# Shaping a nanobody against an Fe2+ transport protein

The target is an Fe2+ transport protein, or possibly one domain of it. The site spans its N-terminal segment, a central loop and a helix and strand near the C-terminus.

Target sequence: MVVPLLSLLPGERGIVVDLRGGPNFRSRLYAMGLAPGAVVRVLENYPRGPLIVEVGGTRIALGKGMAARVFVRKL

Starting nanobody: QWQLVESGGGLVQAGGSLRLSCTASGFTISDLILGWYRQTAGNEREWVALIAGGDFTIYADSVKGRFTISRDNAKNTVYLQMNSLKPEDTAVYYCTATDTGRGGRRGKRYWGQGTPVTVSS

All structures and outcomes here come from computational prediction, and binding has not been measured. Each round makes substitutions in the parent sequence, the best design so far, and is compared with it. In the text, residues belong to the nanobody unless marked as the target's.

## CDR2 and CDR3 across the site

What happens with L50I and R109N? L50 rests against target S7. R109 hydrogen-bonds to that serine's backbone, touches target L9 and forms a salt bridge with target E12, although it lies near the positive target K74. The calculation strongly disfavors the pair and finds no reliable binding arrangement. Losing arginine's reach and charge is a plausible cause, but branching at position 50 may also matter.

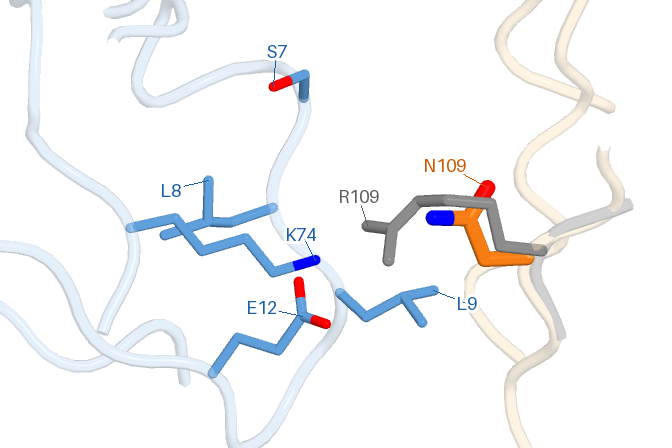
R109N with target S7, L9, E12 and K74, showing the old side chain in gray, the new one in orange and target residues in blue. The close-ups each come from a single predicted structure, whose polar contacts are dashed; the text follows the consensus of the predictions, so the two can differ.

How do G53A and K108R fare? G53 only grazes target P47, R48 and K64, as K108 does target L9. This design is favored and becomes the parent sequence. A53 settles against target P47 and R48, S30 gains a backbone hydrogen bond to target R48, and R108 remains marginal. The added methyl group may fill a small gap, though its effect is not isolated.

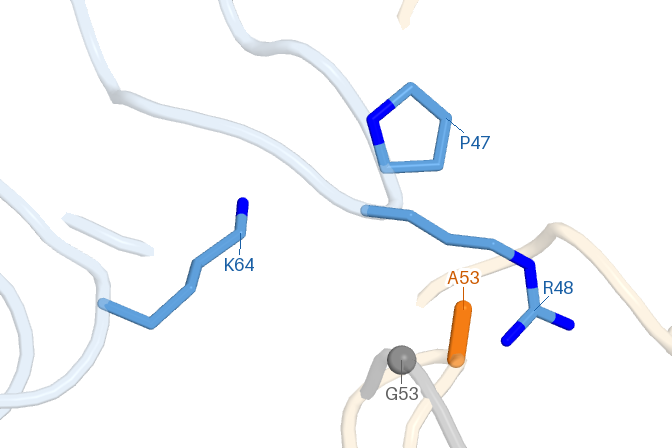
G53A beside target P47, R48 and K64.

What follows from adding aspartates through F56D and G107D? F56 contacts target A68, while G107 brushes target L9. The result is strongly disfavored, and no dependable complex emerges. Placing charges beside nonpolar groups may carry a cost in shed water, and CDR3 could also change shape.

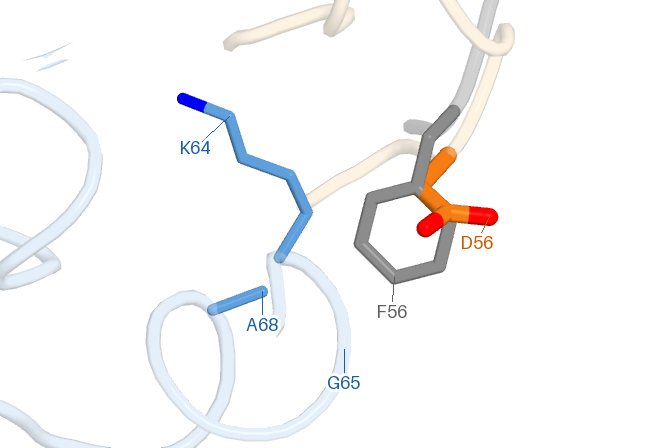
F56D near target K64, G65 and A68.

And if the substitutions are F56H and R102K? F56 lies on target A68, and R102 on target Y46 and P47. The calculation shows no real preference, so the parent sequence stays. Neither new residue holds a lasting contact, suggesting that the old contacts contribute little.

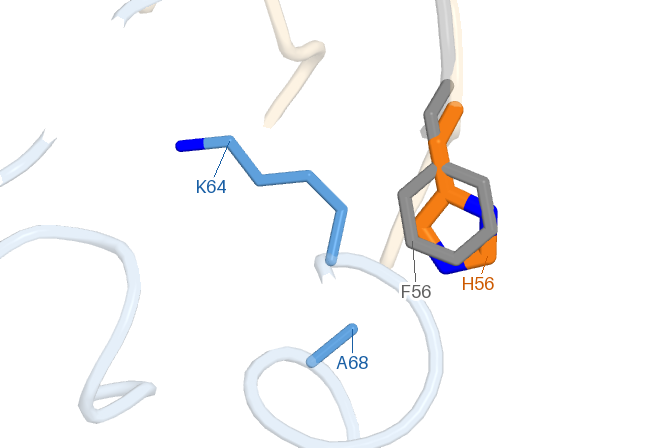
F56H with target K64 and A68.

What do L50V and A53S do? L50 meets target S7, and A53 meets target P47 and R48. Together the substitutions are strongly disfavored, leaving the nanobody's placement uncertain. Valine may be too short, or serine's hydroxyl may lack a partner.

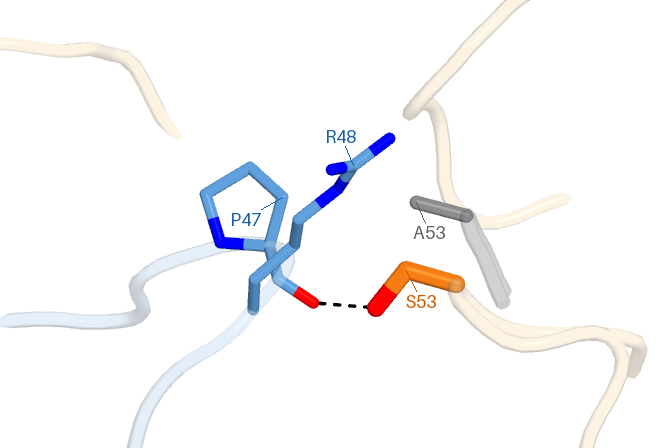
A53S next to target P47 and R48.

How does A53S behave alongside L50Y? The same contacts are at stake, with target P47 and R48 for A53 and target S7 for L50. Again the calculation strongly disfavors the design and gives no trustworthy arrangement. Tyrosine may crowd the interface, but the shared A53S could account for both rounds.

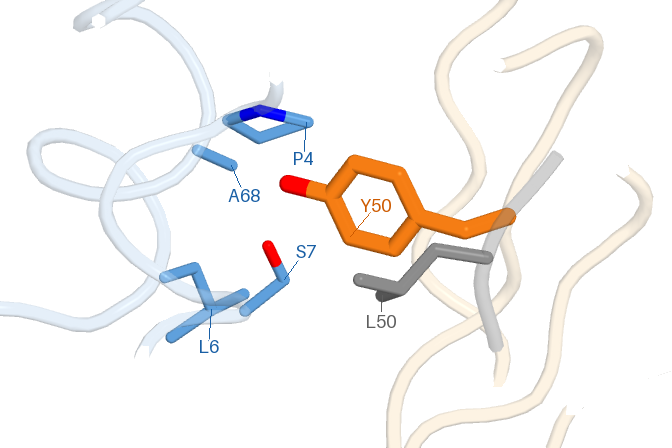
L50Y among target P4, L6, S7 and A68.

What comes of F56I with R102N? These replace the ring on target A68 and the arginine along target Y46 and P47. The calculation favors the pair, and both are carried forward. I56 now leans on target K64, N102 retains target Y46, and R71 comes near the like-charged target R48. A compact aliphatic group may suit lysine's hydrocarbon stem, although either substitution could supply the gain.

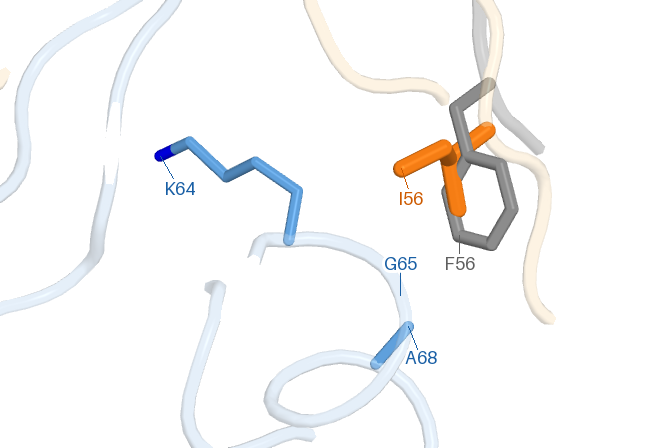
F56I alongside target K64, G65 and A68.

## Around the target's central loop

How does the design respond to D31L and T100Y? D31 touches target P47 and forms a salt bridge with target R48. T100 sits against target N45 and hydrogen-bonds to its backbone. This round is disfavored. Y100 makes hydrogen bonds to target N45 and the target L6 backbone and contacts target L9 and P10. L31 lies on target P47 and R48, but the salt bridge is gone, as are the S30 and A53 contacts with that arginine. Those losses may outweigh what tyrosine adds.

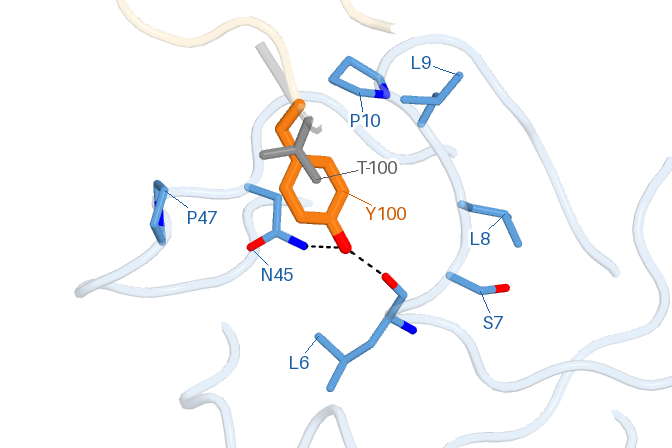
T100Y with target L6, L9, P10 and N45.

What is the effect of I56T and T100A? I56 contacts target K64, and T100 bonds to the backbone of target N45. The prediction hardly moves, and neither is kept. A100 still touches target N45 without the bond, T56 only skims the helix, and L50 and I58 pick up target L6. Packing elsewhere may offset modest losses.

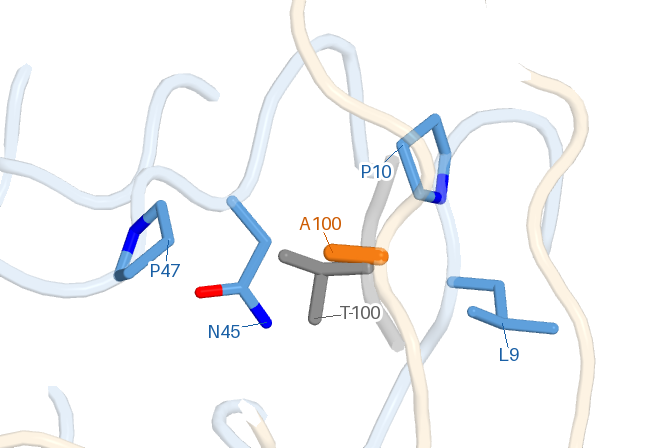
T100A near target L9, P10, N45 and P47.

## The target's N-terminal segment and neighboring helix

Where do A52D and I58V lead? A52 scarcely reaches target L6, while I58 covers target P4, A68 and F71. Favored by the calculation, this becomes the parent sequence. D52 now presses on target L6, V58 keeps isoleucine's partners, and W47 gains target V3. The smaller valine may let the surfaces settle together, but its contribution cannot be separated from aspartate's.

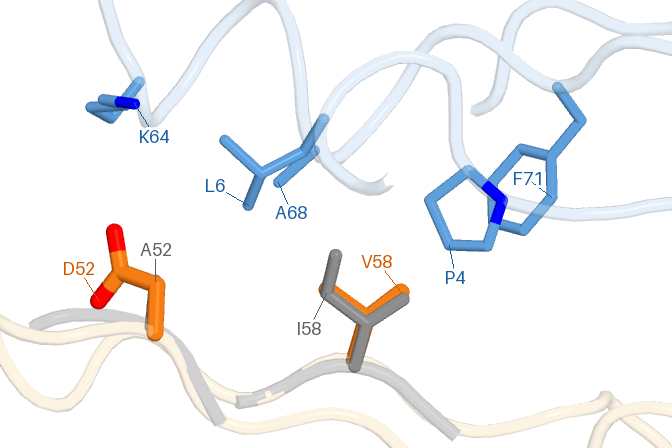
I58V and A52D with target P4, L6, K64, A68 and F71.

What about D55G and G107P? D55 has no persistent partner, and G107 lightly touches target L9. The calculation rates the pair level with the parent sequence, which is retained. G55 makes no stable contact either, P107 fits against target L9 and P10, and D52 loses target L6. The packing changes may cancel out.

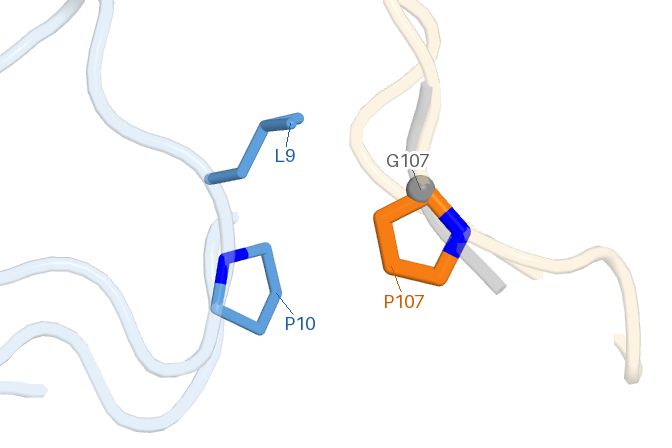
G107P beside target L9 and P10.

How do I56F and R108E compare with the parent sequence? I56 rests on target K64, and R108 only brushes target L9. They are strongly disfavored. F56 shifts to target G65 and A68, while D31, W47 and D52 lose their respective contacts with target P47, V3 and L6. The ring may unsettle the fit, and the charge reversal may have an effect that E108's faint contact does not reveal.

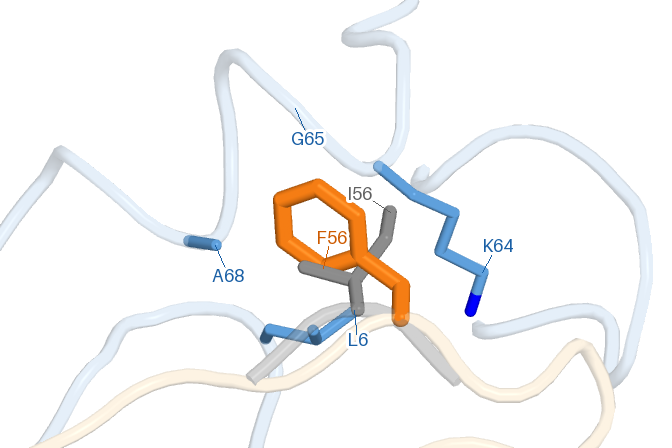
I56F among target L6, K64, G65 and A68.

## Polar contacts and the packing between them

What changes with S30Q and N102Q? S30 bonds through its backbone to target R48, and N102 now merely skims target N45, Y46 and P47. The outcome is essentially unchanged, so neither is adopted. Q30 keeps the bond, which needs no particular side chain. Q102 bonds to the target N45 backbone and lies along target Y46 and P47, perhaps gaining only enough to pay for its lost flexibility.

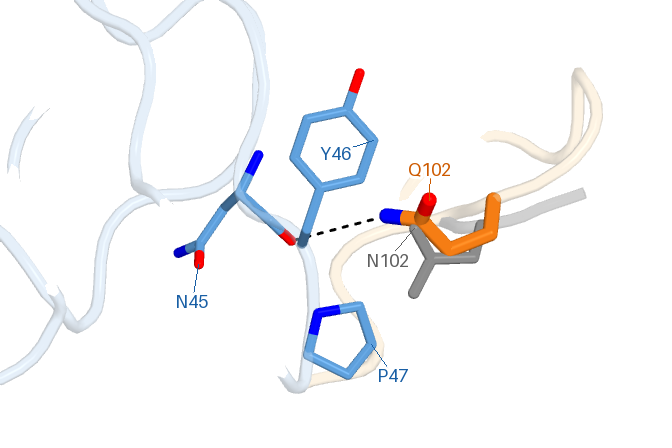
N102Q with target N45, Y46 and P47.

What do the aromatic substitutions D52W and R108F bring? D52 contacts target L6, and R108 sits at the fringe of target L9. The calculation strongly disfavors them. W52 reaches target L6 and K64, and F108 stays peripheral, but Y37 loses target M1, L50 loses target S7 and V58 loses target A68. Tryptophan may wedge the surfaces apart, and removing the charge at 108 could contribute.

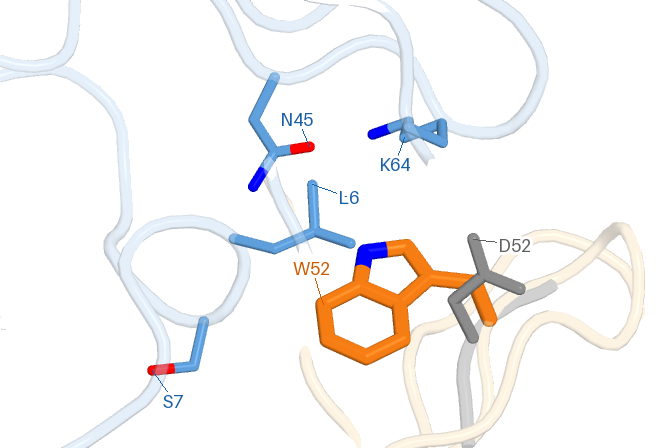
D52W near target L6, S7, N45 and K64.

How does D31R with R109G turn out? D31 pairs with target R48, while R109 pairs with target E12 and holds target S7 and L9. The combination is strongly disfavored. R31 still touches target P47 but puts a positive charge beside target R48, and G109 keeps no regular contact. The lost salt bridges and added repulsion are the likely reasons.

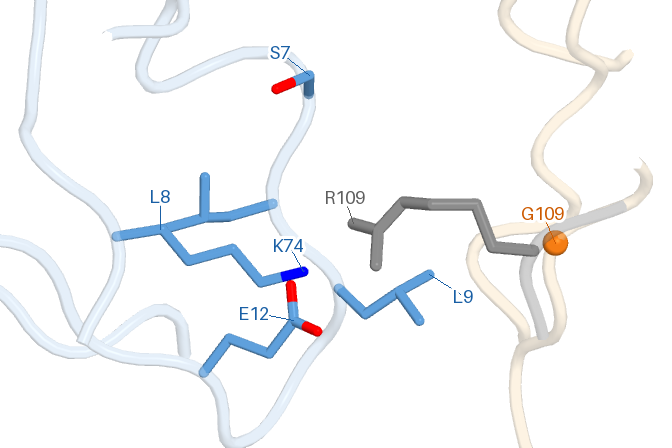
R109G with target S7, L9, E12 and K74.

What results from L50M and D52T? L50 lies against target S7, and D52 against target L6. The pair is neither favored nor disfavored, and the parent sequence stands. M50 spreads over target P4, L6 and S7, whereas T52 hardly meets target L6. Flexible methionine may adapt to this space better than isoleucine, valine or tyrosine, though each comes with a second substitution.

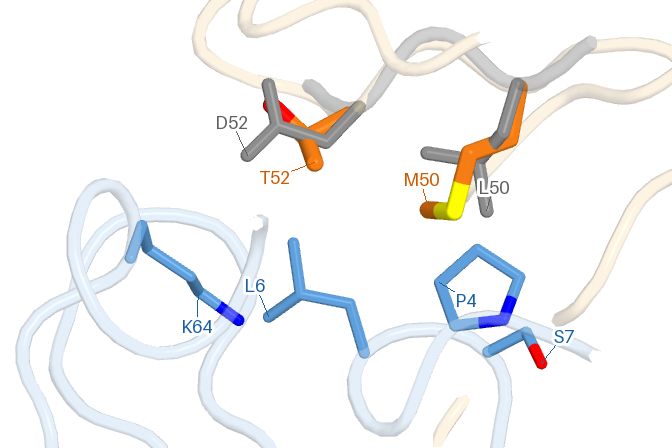
L50M and D52T beside target P4, L6, S7 and K64.

How are S30T and A53E received? The S30 backbone bonds to target R48, and A53 touches target P47. The calculation sees little difference, so neither goes forward. T30 preserves the bond. E53 adds hydrogen bonds with target R48 and a salt bridge to target K64, while D31 leaves target P47. The cost of stripping water from glutamate may absorb the benefit.

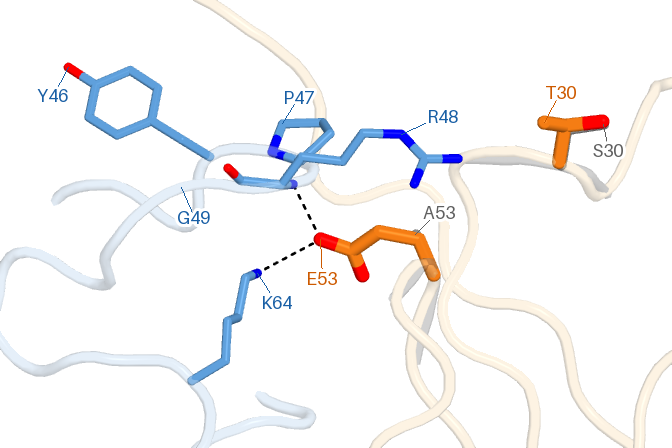
A53E and S30T with target P47, R48 and K64.

What happens under D31N and N102G? D31 contacts target P47 and pairs with target R48, while N102 grazes the same loop. The design comes out about even and is not retained. N31 hydrogen-bonds to target R48, and G102 has no consistent partner. A neutral hydrogen bond can apparently stand in for this salt bridge.

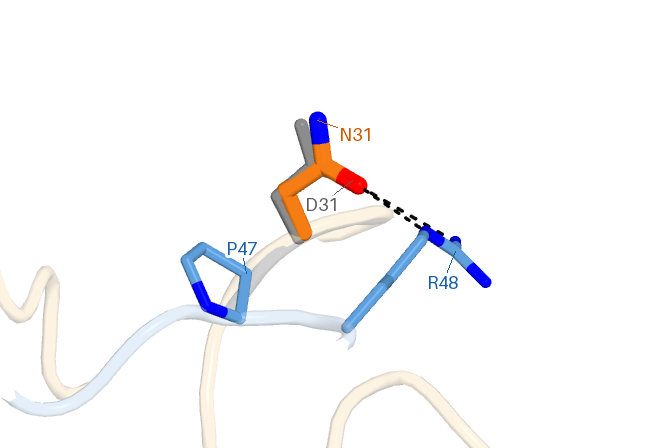
D31N next to target P47 and R48.

Where do V58Y and R109Q leave the design? V58 covers target P4, A68 and F71, and R109 engages target S7, L9 and E12. The pair is strongly disfavored by the calculation. Y58 contacts target L6 and A68, giving up target P4 and F71. Q109 makes only glancing contacts, and S30 loses its bond to target R48. Both crowding at 58 and the missing arginine plausibly contribute.

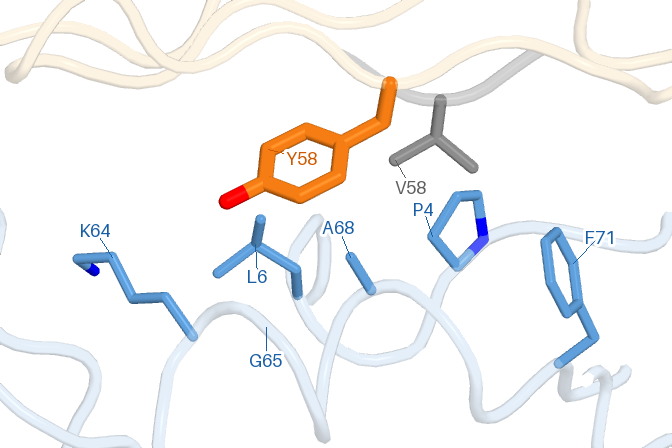
V58Y among target P4, L6, A68 and F71.

## The interface as a whole

The best design carries A52D, G53A, F56I, I58V, R102N and K108R, and the calculation strongly favors it over the starting nanobody.

Its sequence: QWQLVESGGGLVQAGGSLRLSCTASGFTISDLILGWYRQTAGNEREWVALIDAGDITVYADSVKGRFTISRDNAKNTVYLQMNSLKPEDTAVYYCTATDTGNGGRRGRRYWGQGTPVTVSS

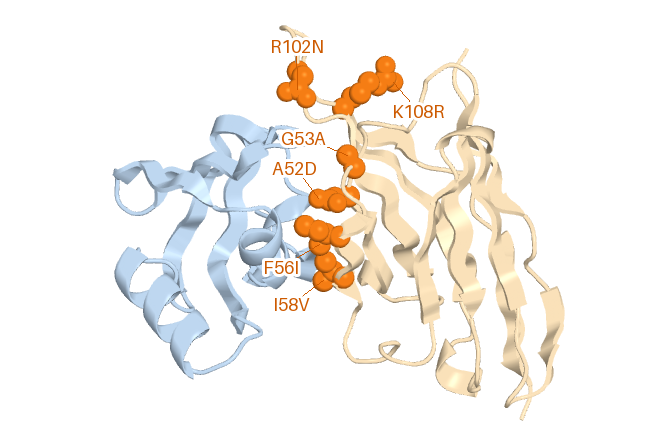
The whole final complex, with the target in pale blue, the binder in pale orange and side chains that differ from the start as orange spheres.

Because substitutions come in pairs, preferences at single positions are inferences. The predictions favor keeping R109, which joins target S7, L9 and E12, since every design replacing it is strongly disfavored. They also favor a hydrogen-bond acceptor at 31, aspartate or asparagine, facing target R48. Y37, W47, D61 and T98 supply further contacts but are never varied.

In CDR2, the predictions favor moderate size: leucine or methionine at 50, a small residue such as aspartate at 52, alanine or glutamate at 53, isoleucine or threonine at 56, and valine at 58 against target P4, A68 and F71. Positions 30, 55 and 102 appear tolerant, and extra contacts alone do not ensure better predicted binding.

The calculation argues against large aromatic side chains at 50, 52 and 58, leucine or arginine at 31, and aspartates at 56 and 107 together. Serine at 53, isoleucine or valine at 50, and loss of the positive charge at 108 also call for caution, as each appears only in strongly disfavored designs.